# Shaping a helical minibinder against an EthD domain protein

The starting design is an 80-residue minibinder with three helices, and the model cannot settle on how it sits against its target, an EthD domain-containing protein from Dothideomycetidae. Every structure and binding outcome here is computed by that model, not measured.

Target sequence: MAGLTVLYHKGTTLDMDHYLKVHIPLVEKLWGPYGMESAKVYKMDDDAAFCAQATLTWGSLDQIKKALAAPATKEIQDDVKKFADKEPIFIFGETLVSTGQEGAKSKI

Starting binder sequence: SKEEREKEILEEAEGFVRYYKMLATQPASLKQLEKNLKELEEDKEESLEEAKGSPEVRKIVEKLFDETIEEMKELIRKKQ

Modelled complex:
Amino acid sequence: MAGLTVLYHKGTTLDMDHYLKVHIPLVEKLWGPYGMESAKVYKMDDDAAFCAQATLTWGSLDQIKKALAAPATKEIQDDVKKFADKEPIFIFGETLVSTGQEGAKSKI
Amino acid sequence: SKEEREKEILEEAEGFVRYYKMLATQPASLKQLEKNLKELEEDKEESLEEAKGSPEVRKIVEKLFDETIEEMKELIRKKQ
């Protein structure tokens, strides 16, 4: 498993409606076939070093590499310009441990 | 067909190059840049092997990778 973290610099003007209602569904549509498993978006204090973050879970680092290389990624990158006025940072890493509870799902 | 295979080889090479060019725009330590360069060179060898039956495609693939390798080497030189 692996993770892609996207960090938006302090002071970035973000259109959160576009980000959450347009961009994230686009990312799921275009990167889902490449092994993207989940996405979480966090809003941070505007005074923090980064004002927002996305964390994307993937099956592997190789899947992240293939997704970022895909022609579809150009459409995702172009869409970022529609809701953010500064280019974010992308950070990749192999998952060393994953813990926690799935949501309150049935325990059939 | 040979034409479909050649298109696939070119698209894959372009994808590798797109990936490494994106990495070059991100903050990276010298160690990370050196690792990226090694992986880029390994991907070059793989793409050239896939293109060995198509001399014209092999030339295009080699040029794409070599331009990107030189860019990465320049970034490494600036950090030394």

Each trial mutates the best design so far, and mutations carry forward only when they improve on it.

## The first helix and the loop after it

Trial 1 makes Q26E, and predicted affinity is about unchanged. The mutation swaps an amide for an acid of similar length in the loop after the binder's first helix. Glu26 rests against target Ile91, but gaining a defined position brings no clear advantage.

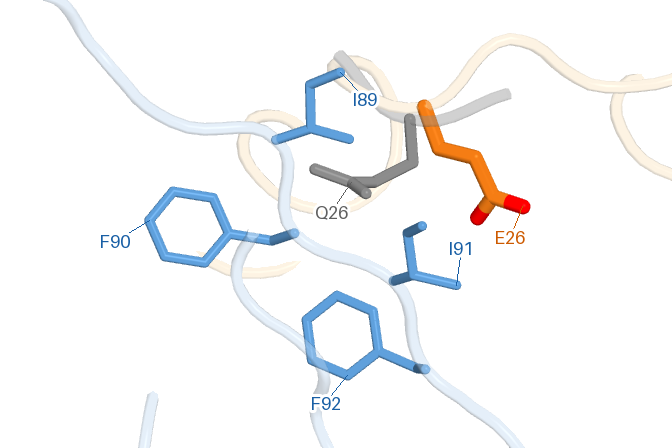
Q26E near target Ile89 to Phe92, with the old binder overlaid on the new pose, the old side chain gray, the new one orange and target residues blue. The close-ups each come from a single predicted structure, whose polar contacts are dashed; a bond that most other predictions lack is treated as absent in the text.

With R18S, in trial 2, the design is less likely to bind, by the model. A long, positive side chain on the first helix becomes a small, neutral one. Neither version docks reliably, so no particular contact explains the decline.

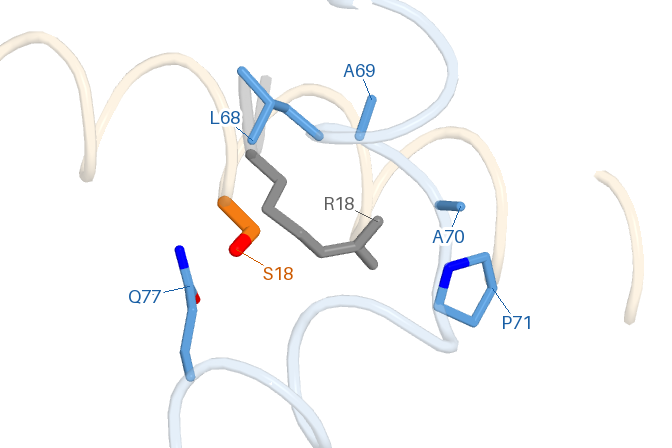
R18S with target Leu68, Ala69, Ala70, Pro71 and Gln77.

Trial 3 combines F16L+Y19R+Y20W+P27V and is predicted to leave the complex about as stable as before. Three aromatic residues on the first helix and a loop proline are replaced, yet the binder's placement stays uncertain.

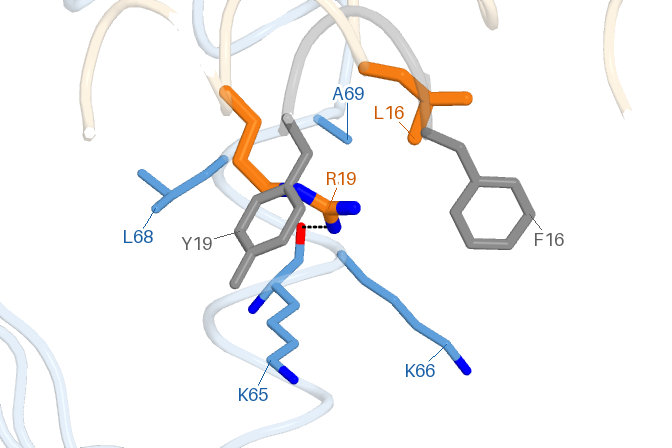
Y19R and F16L beside target Lys65, Lys66, Leu68 and Ala69.

In trial 4, Q26L decreases predicted affinity. Leucine is shorter than glutamine and its side chain cannot form hydrogen bonds, though without a dependable pose the cause remains open.

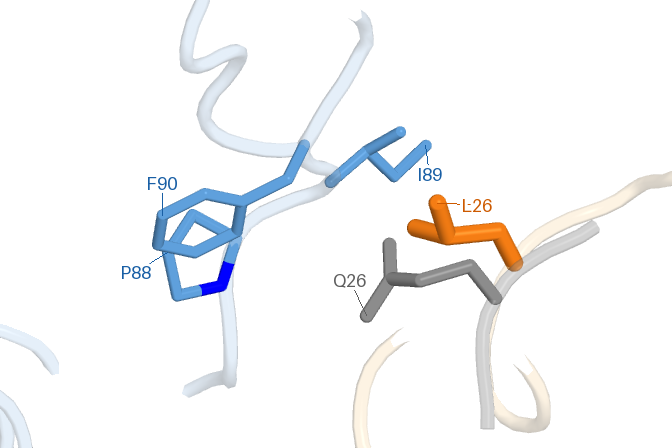
Q26L near target Pro88, Ile89 and Phe90.

Trial 5 introduces A24G, which is predicted to stabilize the complex and is carried forward. The binder now takes a defined position, although Gly24 itself makes no lasting contact with the target. Removing a methyl group near the end of the first helix may let the adjoining loop settle differently.

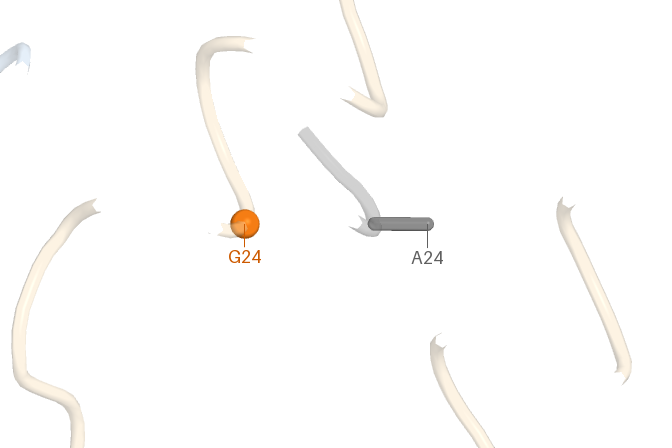
A24G, with no target residue close enough to be drawn.

Trial 6 tries G15N, and predicted affinity decreases sharply. Binder Gly15 lightly brushes target Leu68 and Ala69, and with asparagine the defined pose is gone. Glycine has no side chain, so it probably lets the two helices approach more closely than asparagine can.

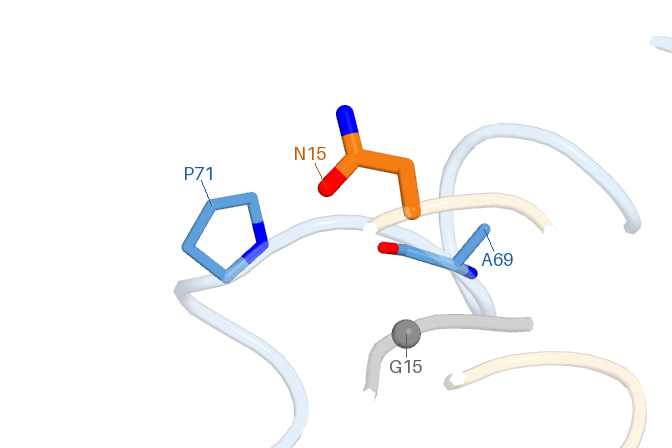
G15N beside target Ala69 and Pro71.

## The second helix, off the contact surface

N36D, in trial 7, makes the design far more likely to bind, by the model, and it joins A24G in the best design so far. Neither asparagine nor aspartate at this second-helix position keeps in touch with the target. The added negative charge could act indirectly, but the contacts do not explain the gain.

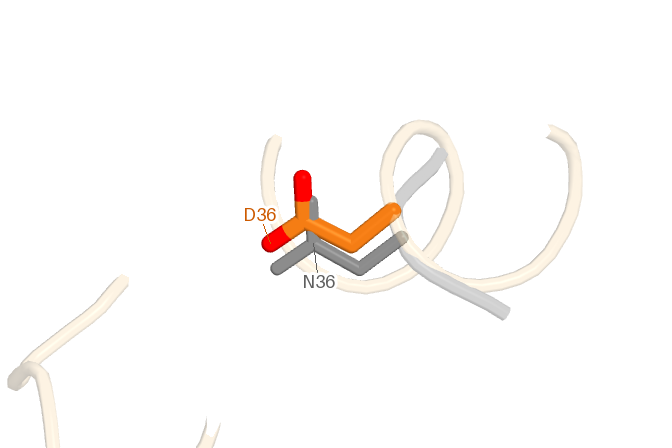
N36D, with no target residue near enough to appear.

## Along the target's helix and strand

Trial 8 makes F16Y, with essentially no change in predicted affinity. Both rings lie against target Lys65, so the extra hydroxyl on the first helix seems to add little here. Phe16 stays.

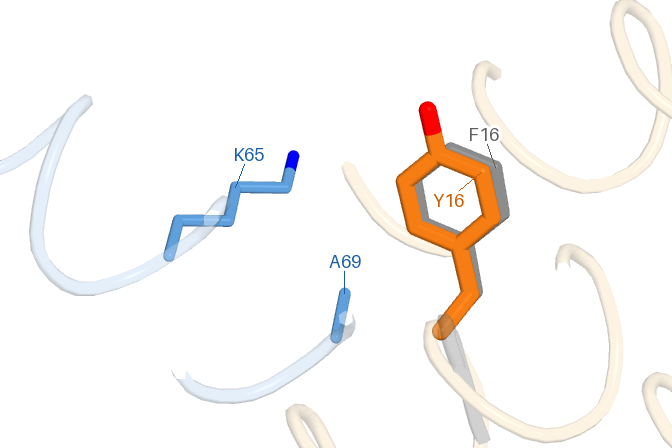
F16Y next to target Lys65 and Ala69.

In trial 9, G15S+T25L+Q26E+R77K is predicted to destabilize the complex greatly. Beforehand, binder Thr25 and Gln26 form hydrogen bonds to the backbone of target Phe90 and Phe92, respectively, while Arg77 on the binder's third helix has no regular partner on the target. The variant cannot be placed reliably. Crowding at position 15 or disruption along the strand could be responsible, but the trial cannot separate them.

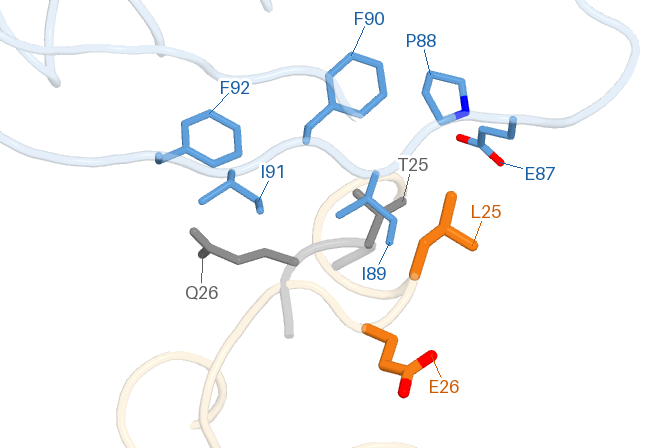
T25L and Q26E along target Glu87 to Phe92, with the variant overlaid on the earlier design's pose.

Trial 10 tests E11F, and the design is much less likely to bind, by the model. Glu11, on the binder's first helix, only grazes target Pro71, yet phenylalanine there leaves the docking uncertain. Aromatic rings often stack well on proline, but this spot may suit a flexible, acidic side chain better.

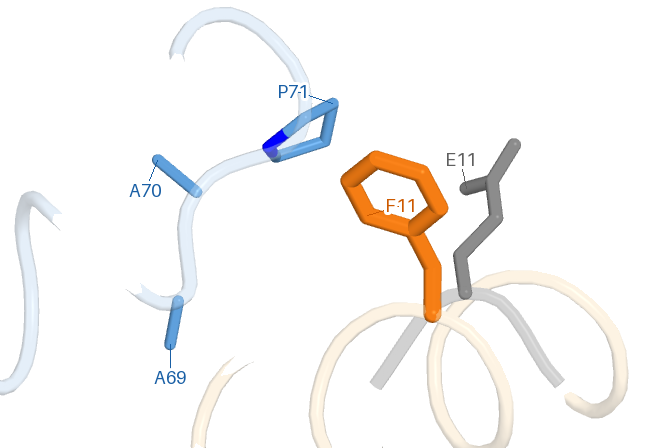
E11F near target Ala69, Ala70 and Pro71.

Trial 11 takes T25L alone, and predicted affinity decreases steeply. The hydrogen bond from binder Thr25 to the backbone of target Phe90 disappears along with the defined pose. Leucine is larger and nonpolar, and it may not fit so near the strand. This mutation could by itself account for the decline in trial 9.

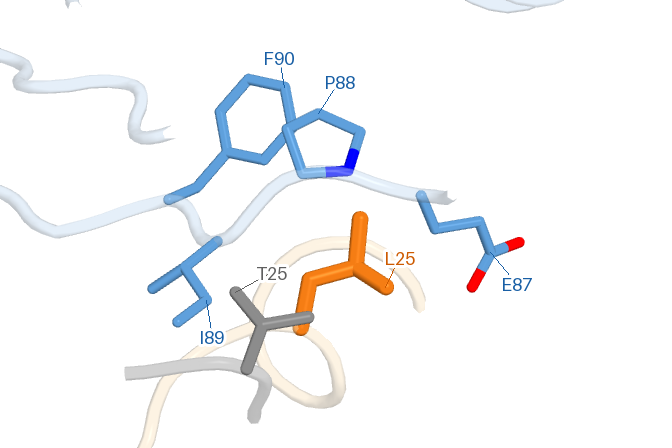
T25L beside target Glu87, Pro88, Ile89 and Phe90.

E11Y+L23Y+Q26R+D43E, in trial 12, is predicted to destabilize the complex severely. In the best design so far, binder Leu23 nestles against target Phe92, Gln26 lies on target Ile91, and Asp43 forms a salt bridge from the second helix to target Lys65. All four replacements are larger, and the model finds no clear pose. Overcrowding is plausible, though no single mutation can be blamed.

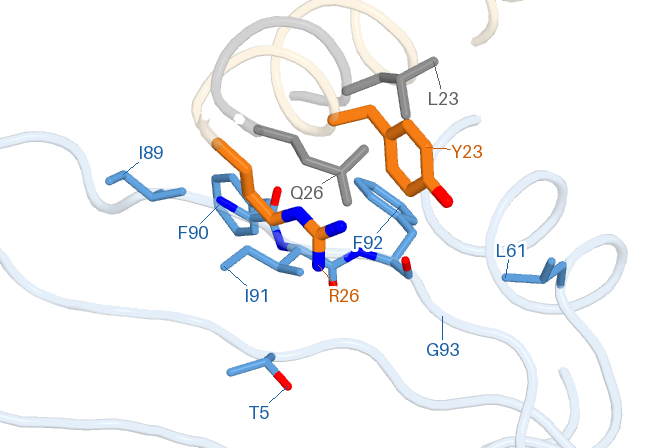
Q26R and L23Y near target Thr5, Leu61 and Ile89 to Gly93, with the variant overlaid on the earlier design's pose.

Trial 13 brings G15E+F16G+Y20R+L23A, and the result is far less likely to bind, by the model. The binder loses two rings that meet target Lys65, Phe16 by packing and Tyr20 by a hydrogen bond, and its side chain facing target Phe92 shrinks. Position 15, meanwhile, gains bulk and charge. Any of these could explain why the binder no longer settles in place.

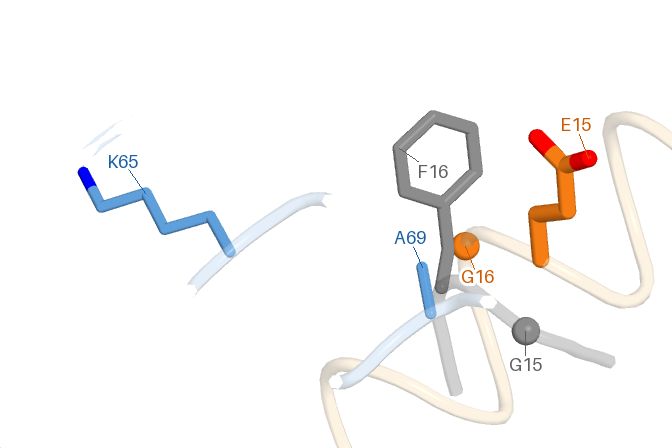
G15E and F16G with target Lys65 and Ala69.

With E11R+R18E+Y20F+Q26N, in trial 14, predicted affinity decreases by a wide margin. Binder Arg18 ordinarily donates hydrogen bonds to the backbone of target Leu68 and Ala70 while lying along Thr73, Lys74 and Gln77. Glutamate cannot donate those bonds, and Phe20 lacks a hydroxyl to offer target Lys65. Either change might help unsettle the pose, as might the other two mutations.

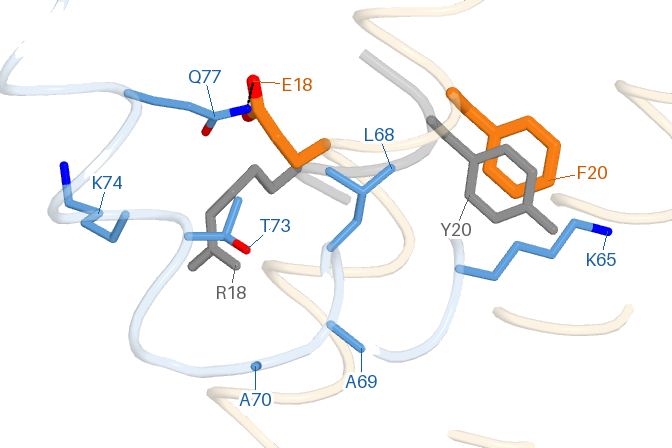
R18E and Y20F among target Lys65, Leu68, Ala70, Thr73, Lys74 and Gln77.

Trial 15 combines F16Y+T25S+D36Y+S54Y and is predicted to stabilize the complex, so all four mutations carry forward. The ring at binder position 16 moves from target Lys65 to Ala69. Ser25 gives up threonine's hydrogen bond to target Phe90 and just skims Glu87, while binder Gln26 now bonds to the Phe90 backbone. Neither Tyr36 nor the loop residue Tyr54 holds on to the target.

Elsewhere, binder Glu11 and Tyr19 gain packing against target Pro71 and Ala69, respectively. Binder Arg18 loses its contacts with target Leu68 and Thr73, and binder Met22 also leaves Leu68. The interface seems to shift as a whole, and no one mutation earns the credit. Since serine is accepted here without threonine's bond, leucine's trouble at position 25 may lie more in its bulk.

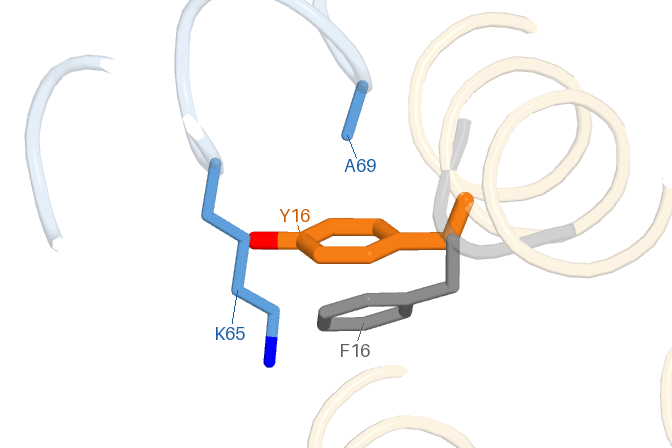
F16Y beside target Lys65 and Ala69.

## Where the loop meets the strand

In trial 16, Q26N makes the design much less likely to bind, by the model. Asn26 keeps the hydrogen bond to the backbone of target Phe90 but loses glutamine's packing against that residue. It is one methylene shorter, which suggests that reach matters. That fits the early trials, where glutamate of equal length is tolerated and the shorter leucine fares worse.

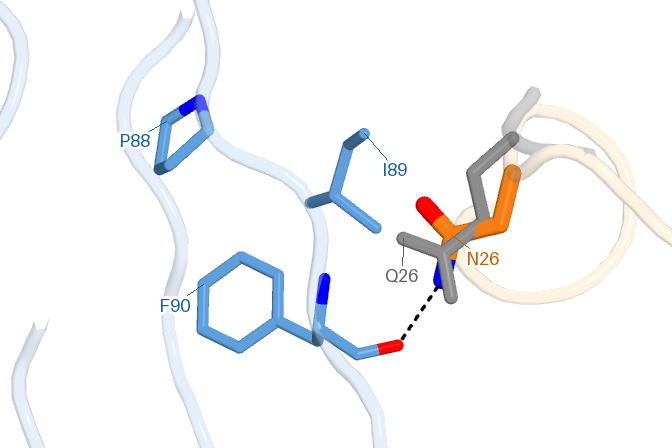
Q26N next to target Pro88, Ile89 and Phe90.

Trial 17 makes P27W, and predicted affinity decreases sharply. Binder Pro27 has only a glancing contact with target Ile89, whereas tryptophan presses against both Ile89 and His9. Binder Arg18 gains hydrogen bonds to the backbone of target Leu68 and Ala69 and trades Lys74 for Thr73, but binder Glu11 and Tyr16 lose their packing against target Pro71 and Ala69. The new contacts apparently do not repay the disturbance along the helix, or perhaps the loss of proline's rigidity.

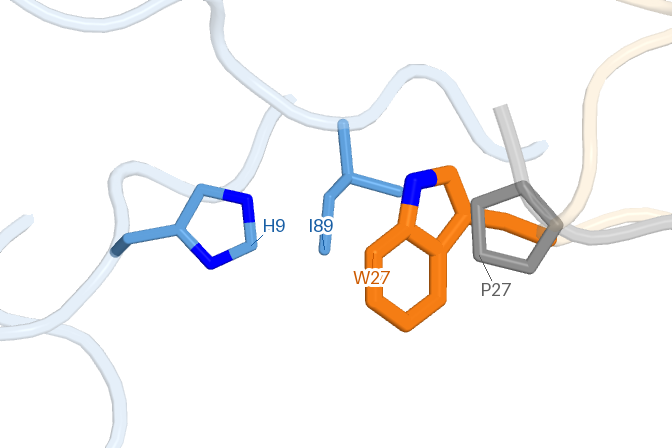
P27W with target His9 and Ile89.

## The interface as a whole

The best design overall comes from trial 15. It carries F16Y+A24G+T25S+N36Y+S54Y relative to the start, has a confidently modelled interface, and is far more likely to bind, by the model.

Final binder sequence: SKEEREKEILEEAEGYVRYYKMLGSQPASLKQLEKYLKELEEDKEESLEEAKGYPEVRKIVEKLFDETIEEMKELIRKKQ

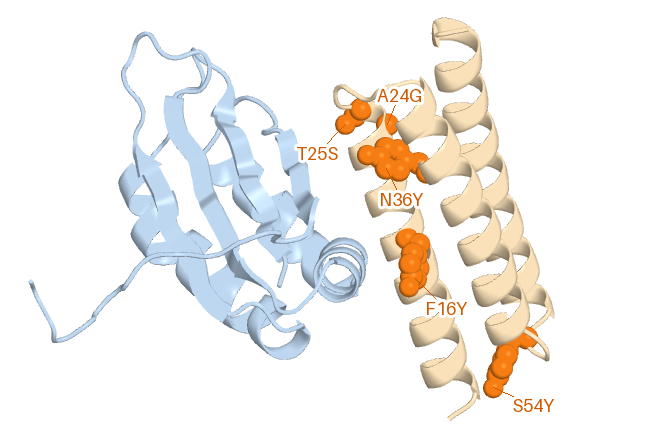
The final complex, with the target pale blue, the binder pale orange and the side chains that differ from the start shown as orange spheres.

The predictions favor a binder whose first helix spans the target's helical patch and nearby strand. At the center are aromatic and hydrophobic side chains: binder Tyr16 on target Ala69, Met22 on Phe90, Leu23 on Phe92, and Tyr19 among Lys65, Leu68, Ala69 and Phe92. Polar residues surround them. Binder Arg18 bonds to the backbone of target Ala70 and lies along Lys74 and Gln77, while binder Tyr20 and Asp43 offer target Lys65 a hydroxyl and a negative charge. Binder Glu11 rests on target Pro71, and Gln26 is long enough both to bond with and to pack against target Phe90. Positions 19, 20, 22, 23 and 43 are never mutated alone, so their roles are inferred mainly from the modelled contacts.

The predictions also favor glycine at binder positions 15 and 24, a small hydroxyl-bearing side chain at 25, and proline over tryptophan at 27. They argue against adding bulk at 15 or 25, placing an aromatic ring at 11, or shortening Arg18 or Gln26.